Q: How does a small helical binder hold a site where small and nonpolar side chains on helices lie beside a charged loop? The target is a bacterial threonine ammonia-lyase, possibly one domain of it.

Target sequence: MTDVTRTAIRAAEALIRPHVRHTPVLEVDLADFGRPARPVALKLESLQHSGSFKARGAFTNLLTRDVPDAGVVAASGGNHGAAVAYAAARLGIPATIFVPAVTTPAKAERIRGYGAKLVVGGDRYADALAASEEFVAGTGAMTVHAYDQTETLVGQGTLGLEIAQDLPDLDTLLVAVGGGGLIGGIAAWFRGDVRVVAVEPEGAPTLHRALAAGEPVDAPTEGIAADSLAPKQVGRLMFPLAQQFVERSVLVTDEAIAAAQRSLWDAVRVVAEPGGATALAALLSGAYVPEPGERVAVLVCGANTSAVQL

Starting minibinder, 72 residues: DKSLLSDKEYVELLALVVQNGKAKRRNRRNGINTEAAREQVRRAEEEIERKLELLSEADRAEVEALIRSFQQ

Co-folded model of the target and the binder:
């Protein structure tokens, strides 16, 4: 599979559908969040298996690629690692997940709970990545990349297809950006038929800077959403899709993200991690101001947080 | 030009193309050339060919591009 197309996304949808949730849309009014009255739809992808949209890309890799007997590898203690572990277990595929030493016990336990082998490699993500590359060289296992891979973009694009089914009259979709796999797949599906608006933290503005520069460039990797939204650069495969099909890039403060997390809990009892609340923060802070009658949806992309104590 | 496949049948054809492409790559990588493996691929390719003839020119071109994406 070499291109991110609607045809590829439809094929992936047919294969992954038995393994992923059709996540709900919650119709709300911004007045519930202390803003002037306006209908808004929340796509609750945070309810997806493993707690985020990442399951779509993980299943697409495992179901469309030729997986060797040695199984699959990911370097991530976050949503990507959890999603690969979940998908591999569901499909009976061996998975080895490499994480840095600073990975919290809760994250490690989630990955192990899905049945993956967890390997702690070094202090930083770069050390875990290097260890994973050595493991691949020694075993022939297949790496699943978090965002800069065709099958990952195609898998995330099935969320665009699903949103189009759920909200056929949508004008604008607000999407948080980390490495760009999610927005790249969604943009490839919509192809400009829906305005796709990128929302990023000021401390991690990878796509915003890449669009200004005309190419992927280094950006800061700071702020409360850094666990999920702070690679050094956006992916190379998604960038042309973003140049062509992403309408705007807007930035939000960490304070706006934290306020959006609280507002989701207070108003609608939805749990979101910082990255999962980032898109809503654009509406609540006024960083994105819809036109009258504009039909807007917000993607709540993940809920993997240790802040909820049960 | 019109397609004689329903939307559901079209999506099933896309899935068959992907599954067959994956199987062919696995057979090459592992040196599998058994009669059963050849028969599995043969049946899939016959079904794909029959369904391609039922598509509009545009849909046929899209499916053929997907098939080619597994040959590279």
């Amino acid at each position: 599979m070499t291109d991110v197309t609607r045809t590829a996304i439809r094929a992936a949808e047919a294969l992954i559908r038995p393994h992923v949730r059709h996540t709900p849309v919650l119709e709300v009014d911004l007045a519930d969040f202390g803003r002037p009255a306006r209908p808004v739809a929340l796509k609750l992808e945070s309810l997806q298996h493993s707690g985020s949209f990442k399951a779509r890309g993980a299943f697409t890799n495992l179901l469309t690629r030729d997986v060797p007997d040695a199984g699959v590898v990911a370097a991530s203690g976050g949503n990507h690692g959890a999603a690969v572990a979940y998908a591999a277990a569901r499909l009976g595929i061996p998975a080895t997940i490499f994480v840095p030493a600073v990975t919290t016990p809760a994250k490690a336990e989630r990955i192990r709970g899905y049945g993956a082998k967890l390997v702690v490699g070094g202090d930083r993500y770069a050390d875990a990545l290097a260890a994973s590359e050595e493991f691949v060289a020694g075993t022939g296992a297949m790496t699943v990349h978090a965002y800069d891979q065709t099958e990952t973009l195609v898998g995330q694009g099935t969320l665009g297809l699903e949103i189009a089914q759920d909200l056929p009259d949508l004008d604008t979709l607000l999407v948080a950006v980390g490495g760009g796999g999610l927005i790249g797949g969604i943009a490839a599906w919509f192809r400009g038929d829906v305005r796709v608006v990128a929302v990023e933290p000021e401390g991690a503005p990878t796509l915003h800077r890449a669009l200004a520069a005309g190419e992927p460039v280094d950006a800061p990797t700071e702020g409360i959403a850094a666990d999920s939204l702070a690679p050094k650069q956006v992916g190379r495969l998604m960038f042309p899709l973003a140049q062509q099909f992403v309408e705007r890039s807007v930035l939000v403060t960490d304070e706006a993200i934290a306020a959006a997390q609280r507002s989701l809990w207070d108003a609608v009892r939805v749990v979101a991690e910082p990255g999962g609340a980032t898109a809503l923060a654009a509406l609540l802070s006024g960083a994105y101001v819809p036109e009258p009658g504009e039909r807007v949806a917000v993607l709540v992309c993940g809920a993997n947080t240790s802040a909820v104590q049960l | 030009d019109k397609s004689l496949l329903s939307d559901k049948e079209y999506v099933e054809l896309l899935a068959l193309v992907v599954q067959n492409g994956k199987a062919k790559r696995r057979n090459r990588r592992n040196g599998i050339n058994t009669e059963a493996a050849r028969e599995q691929v043969r049946r899939a390719e016959e079904e794909i060919e029959r369904k391609l003839e039922l598509l509009s020119e545009a849909d046929r071109a899209e499916v053929e591009a997907l098939i080619r994406s597994f040959q590279q």

A: In the starting model, binder helix 1 runs along the target's Thr7 to Leu15 and reaches its loop around Asp66, while binder helix 3 meets target Met1 and Thr7. All structures and outcomes here are computed predictions, not measurements.

Q: If aspartate in place of the binder's Glu62 is the only change, does binding stay the same?

A: No, predicted binding rises greatly, and this candidate becomes the incumbent, the design that further changes build on. The shorter acid, in helix 3, still rests against target Thr7 but loses glutamate's hydrogen bond to it. Binder Leu66 gains contact with target Ala8, while binder Ala15 eases off target Leu15. These shifts do not readily explain so large a gain.

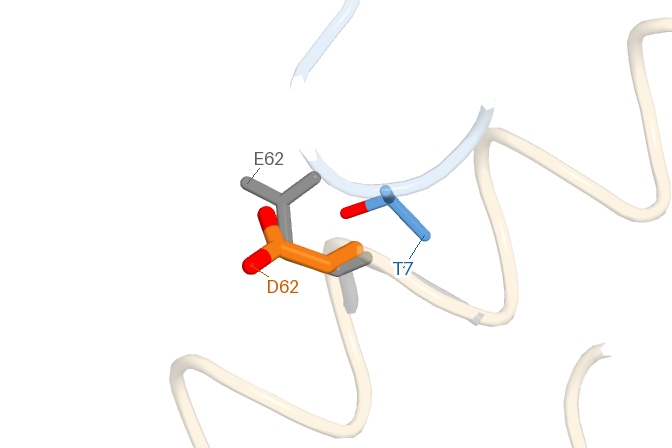
Aspartate in place of Glu62 beside target Thr7, with the old side chain gray, the new one orange and target residues blue. Dashes in these pictures mark polar contacts in a single prediction; the text goes by what most predictions agree on, which may be fewer bonds.

Q: Is glutamine in place of Asp62 predicted to strengthen or weaken binding?

A: To weaken it sharply, so aspartate stays. Where aspartate leans on target Thr7, the glutamine candidate has no reliable placement. Glutamine is about as long as glutamate but neutral, which suggests that charge matters here.

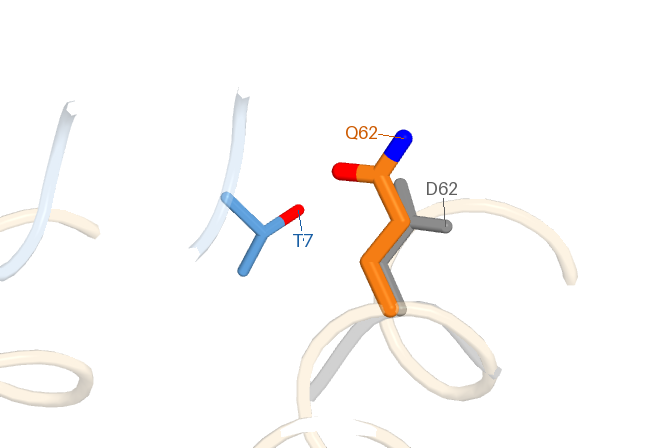
Glutamine in place of Asp62, overlaid on the incumbent's pose near target Thr7.

Q: Is proline in place of Asp62 likely to hurt the interaction?

A: Yes, a severe loss is predicted, with no trustworthy bound arrangement. Proline removes the acid next to target Thr7 and lacks the backbone hydrogen a helix uses for bonding, so it may also distort helix 3.

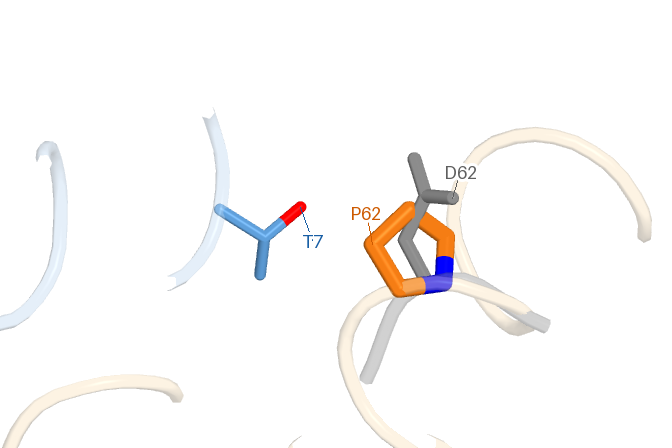
Proline in place of Asp62, overlaid on the incumbent's pose near target Thr7.

Q: With only tyrosine in place of the binder's Phe70, does binding remain the same?

A: Yes, roughly, in the prediction, and phenylalanine is kept. Near the end of helix 3, it only grazes target Thr64, whereas tyrosine hydrogen-bonds to that residue's backbone. Binder Arg26 also bonds to the backbone of target Val67, but binder Leu66 leaves target Thr7. The new bonds may merely replace bonds to water.

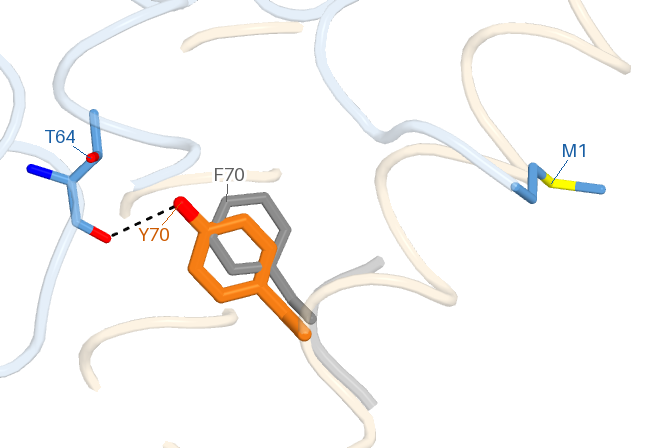
Tyrosine in place of Phe70, with target Met1 and Thr64.

Q: Do phenylalanine in place of Tyr10 and glycine in place of Ala15, both in binder helix 1, strengthen or weaken binding?

A: Together they weaken predicted binding greatly, leaving no dependable model of the complex. In the incumbent, Tyr10 brushes target Thr7 and Arg10, and Ala15 brushes target Ala14 and Leu15. Glycine may loosen the helix, but its effect cannot be separated from the loss of tyrosine's hydroxyl.

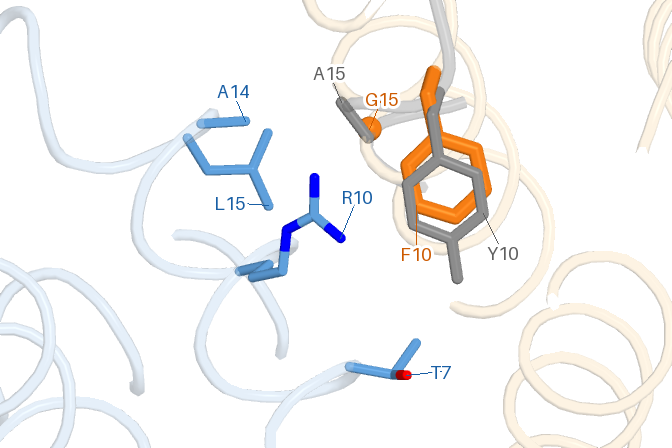
Phenylalanine in place of Tyr10 and glycine in place of Ala15, with target Thr7, Arg10, Ala14 and Leu15.

Q: Is a binder with isoleucine in place of Val11 and arginine in place of Ala23 likely to suffer?

A: Yes, it is predicted to bind far worse, and its position on the target is uncertain. Both changes add bulk to helix 1, where Val11 sits against target Ala14 and Ala23 has no lasting target contact. Either could be responsible, and neither is kept.

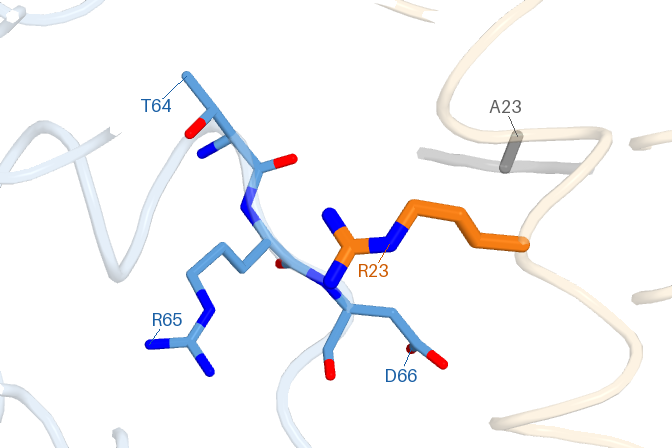
Arginine in place of Ala23, overlaid on the incumbent's pose near target Thr64, Arg65 and Asp66.

Q: If valine in place of the binder's Lys22 is the sole difference, is binding unchanged?

A: No, it is predicted to increase, making this the incumbent. From helix 1, lysine hydrogen-bonds to the backbone of target Leu62 and Leu63 and lies along target Leu63 through Asp66. Valine touches just Thr64 and Arg65 of that stretch. Binder Ala15 regains target Leu15, and binder Leu66 loses target Ala8. A compact nonpolar group may fit here without the cost of partly burying a flexible, charged one.

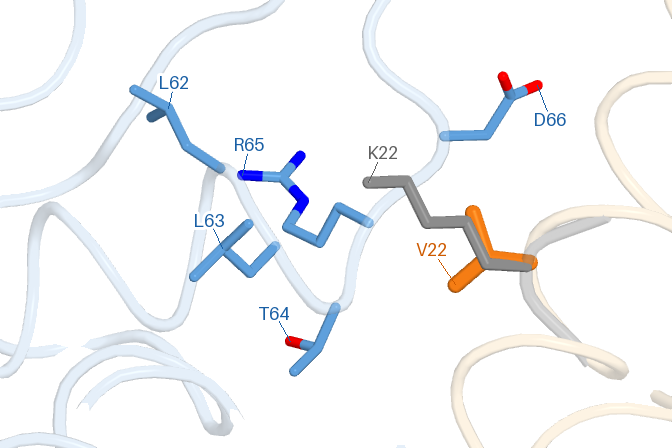
Valine in place of Lys22, with target Leu62 through Asp66.

Q: Are methionine in place of Gln19 and asparagine in place of Arg26 predicted to strengthen or weaken the binder's hold?

A: To weaken it greatly, so the incumbent stands. In helix 1, methionine meets target Leu15 as glutamine does. Asparagine, however, hardly reaches target Asp66, with which arginine forms a salt bridge, and binder Arg29 comes off target Pro68. The missing bridge is the likelier cause, though this pair cannot prove it.

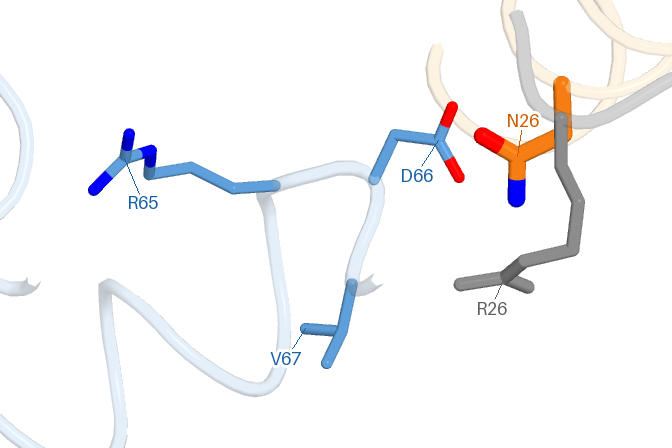
Asparagine in place of Arg26, with target Arg65, Asp66 and Val67.

Q: Are lysine in place of Asn30 and serine in place of Glu57 likely to hurt the binder?

A: No, they are expected to help, and both pass into the new incumbent. Asn30 in helix 1 has no steady target partner, whereas lysine forms a salt bridge with target Asp69. Neither residue at 57, in helix 3, keeps contact with the target. The bridge is a plausible explanation, but removing an acid could also help near an acidic loop, and neither change appears alone.

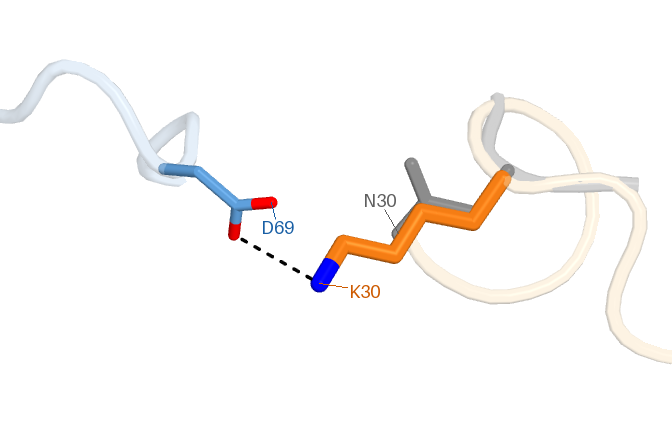
Lysine in place of Asn30, with target Asp69.

Q: With glutamate in place of the binder's Tyr10 and nothing else, does binding hold steady?

A: Yes, predicted binding is about level, and tyrosine stays. Its packing against target Arg10 gives way to a salt bridge. Binder Leu66 and Ser69 pick up target Ala8 and Thr2 respectively, while binder Leu14 loses target Thr7. The exchanges seem to cancel.

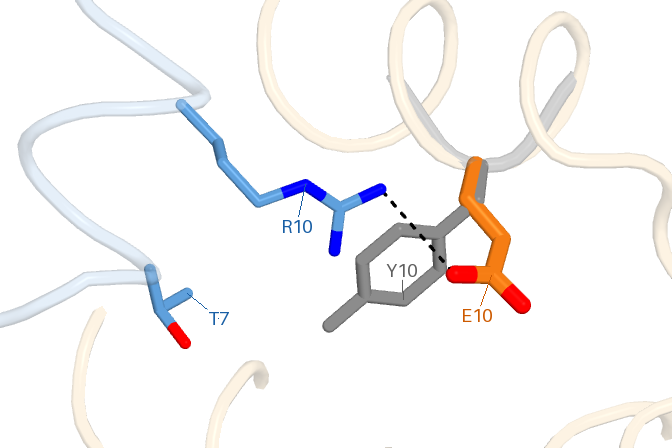
Glutamate in place of Tyr10, with target Thr7 and Arg10.

Q: Does asparagine in place of the binder's Val11 strengthen or weaken predicted binding?

A: Neither, to any clear degree, so valine remains. Valine rests on target Ala14, while asparagine only skims it and target Arg10, and binder Tyr10 also slips off that arginine. This edge of the interface appears to tolerate looser packing.

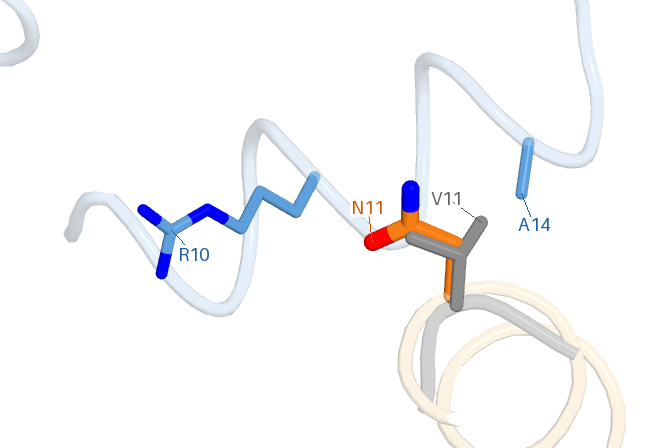
Asparagine in place of Val11, with target Arg10 and Ala14.

Q: Is aspartate in place of the binder's Arg26 likely to harm the interaction?

A: Yes, the predicted harm is large. The salt bridge to target Asp66 becomes a close approach of negative charges, which presumably repel. Binder Val11, Ala15 and Val18 lose their respective contacts with target Ala14, Leu15 and Thr64. Binder Arg25 engages target Thr64 and Asp66, and binder Asp62 hydrogen-bonds to target Thr7, apparently without compensating.

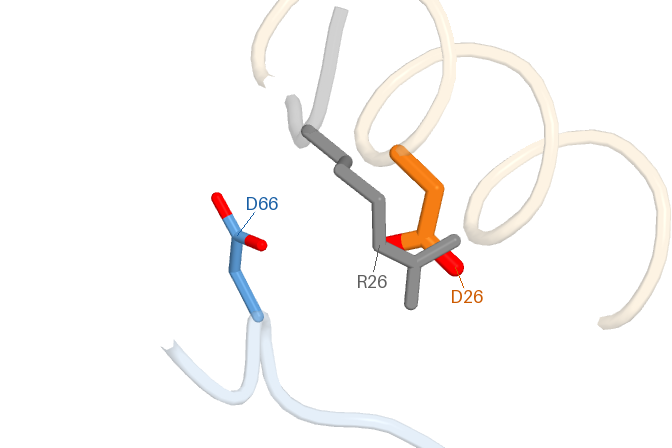
Aspartate in place of Arg26, with target Asp66.

Q: If proline in place of Arg26 is the only difference, does binding remain the same?

A: No, computed binding falls steeply, and arginine is retained. Proline scarcely meets target Asp66, and binder Arg29 loses its bridge to that acid too, although binder Arg25 and Asn27 gain contact with it. Proline may bend the helix, but the loss of arginine's charge pairing is common to every replacement here.

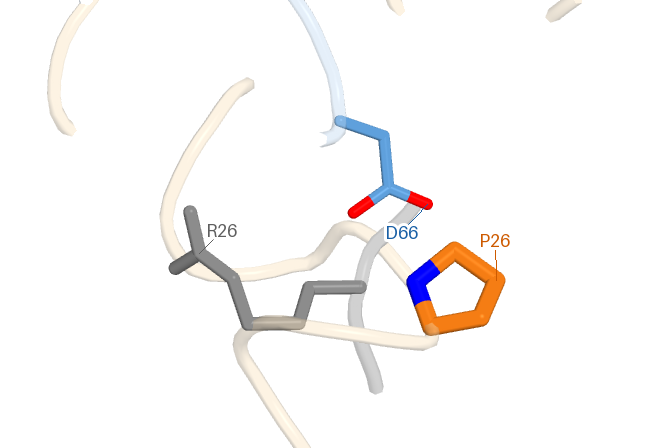
Proline in place of Arg26, with target Asp66.

Q: Is methionine in place of the binder's Ala15 predicted to strengthen or weaken binding?

A: Neither; it stays about the same, and alanine is kept. Alanine touches target Leu15, and methionine spreads onto target Ala14 as well. Binder Leu66 gains target Ala8, but binder Val11 loses target Ala14, so the extra bulk may mostly redistribute packing.

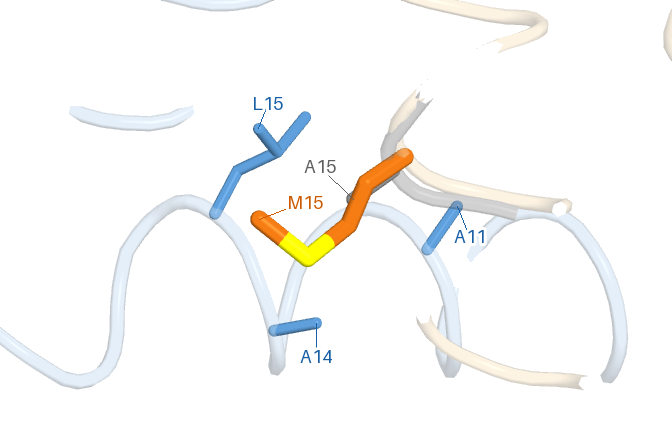
Methionine in place of Ala15, with target Ala11, Ala14 and Leu15.

Q: Which candidate comes out best overall?

A: The one carrying Val22, Lys30, Ser57 and Asp62. It is predicted to bind far better than the start, with a confidently modelled interface.

Its sequence: DKSLLSDKEYVELLALVVQNGVAKRRNRRKGINTEAAREQVRRAEEEIERKLELLSSADRADVEALIRSFQQ

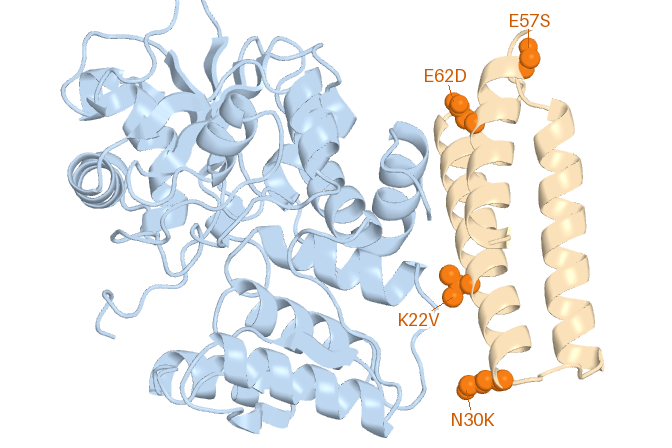
The whole final complex, with the target pale blue, the binder pale orange and side chains that differ from the start as orange spheres.

Q: What does this target want from a binder?

A: The predictions favor positive side chains facing its acidic loop: binder Arg26, the best supported, and Arg29 at target Asp66, and probably binder Lys30 at target Asp69. They prefer compact valine to lysine at binder position 22, against target Thr64, and a short acid at binder position 62, beside target Thr7. Binder Leu14 and Val18 supply nonpolar packing on the target's helices, though neither is varied.

Single changes at binder positions 10, 11, 15 and 70 make little predicted difference, even when they add contacts. The predictions argue against giving up Arg26, placing glutamine at 62, or putting proline at either position. They also disfavor phenylalanine at 10 with glycine at 15, and isoleucine at 11 with arginine at 23.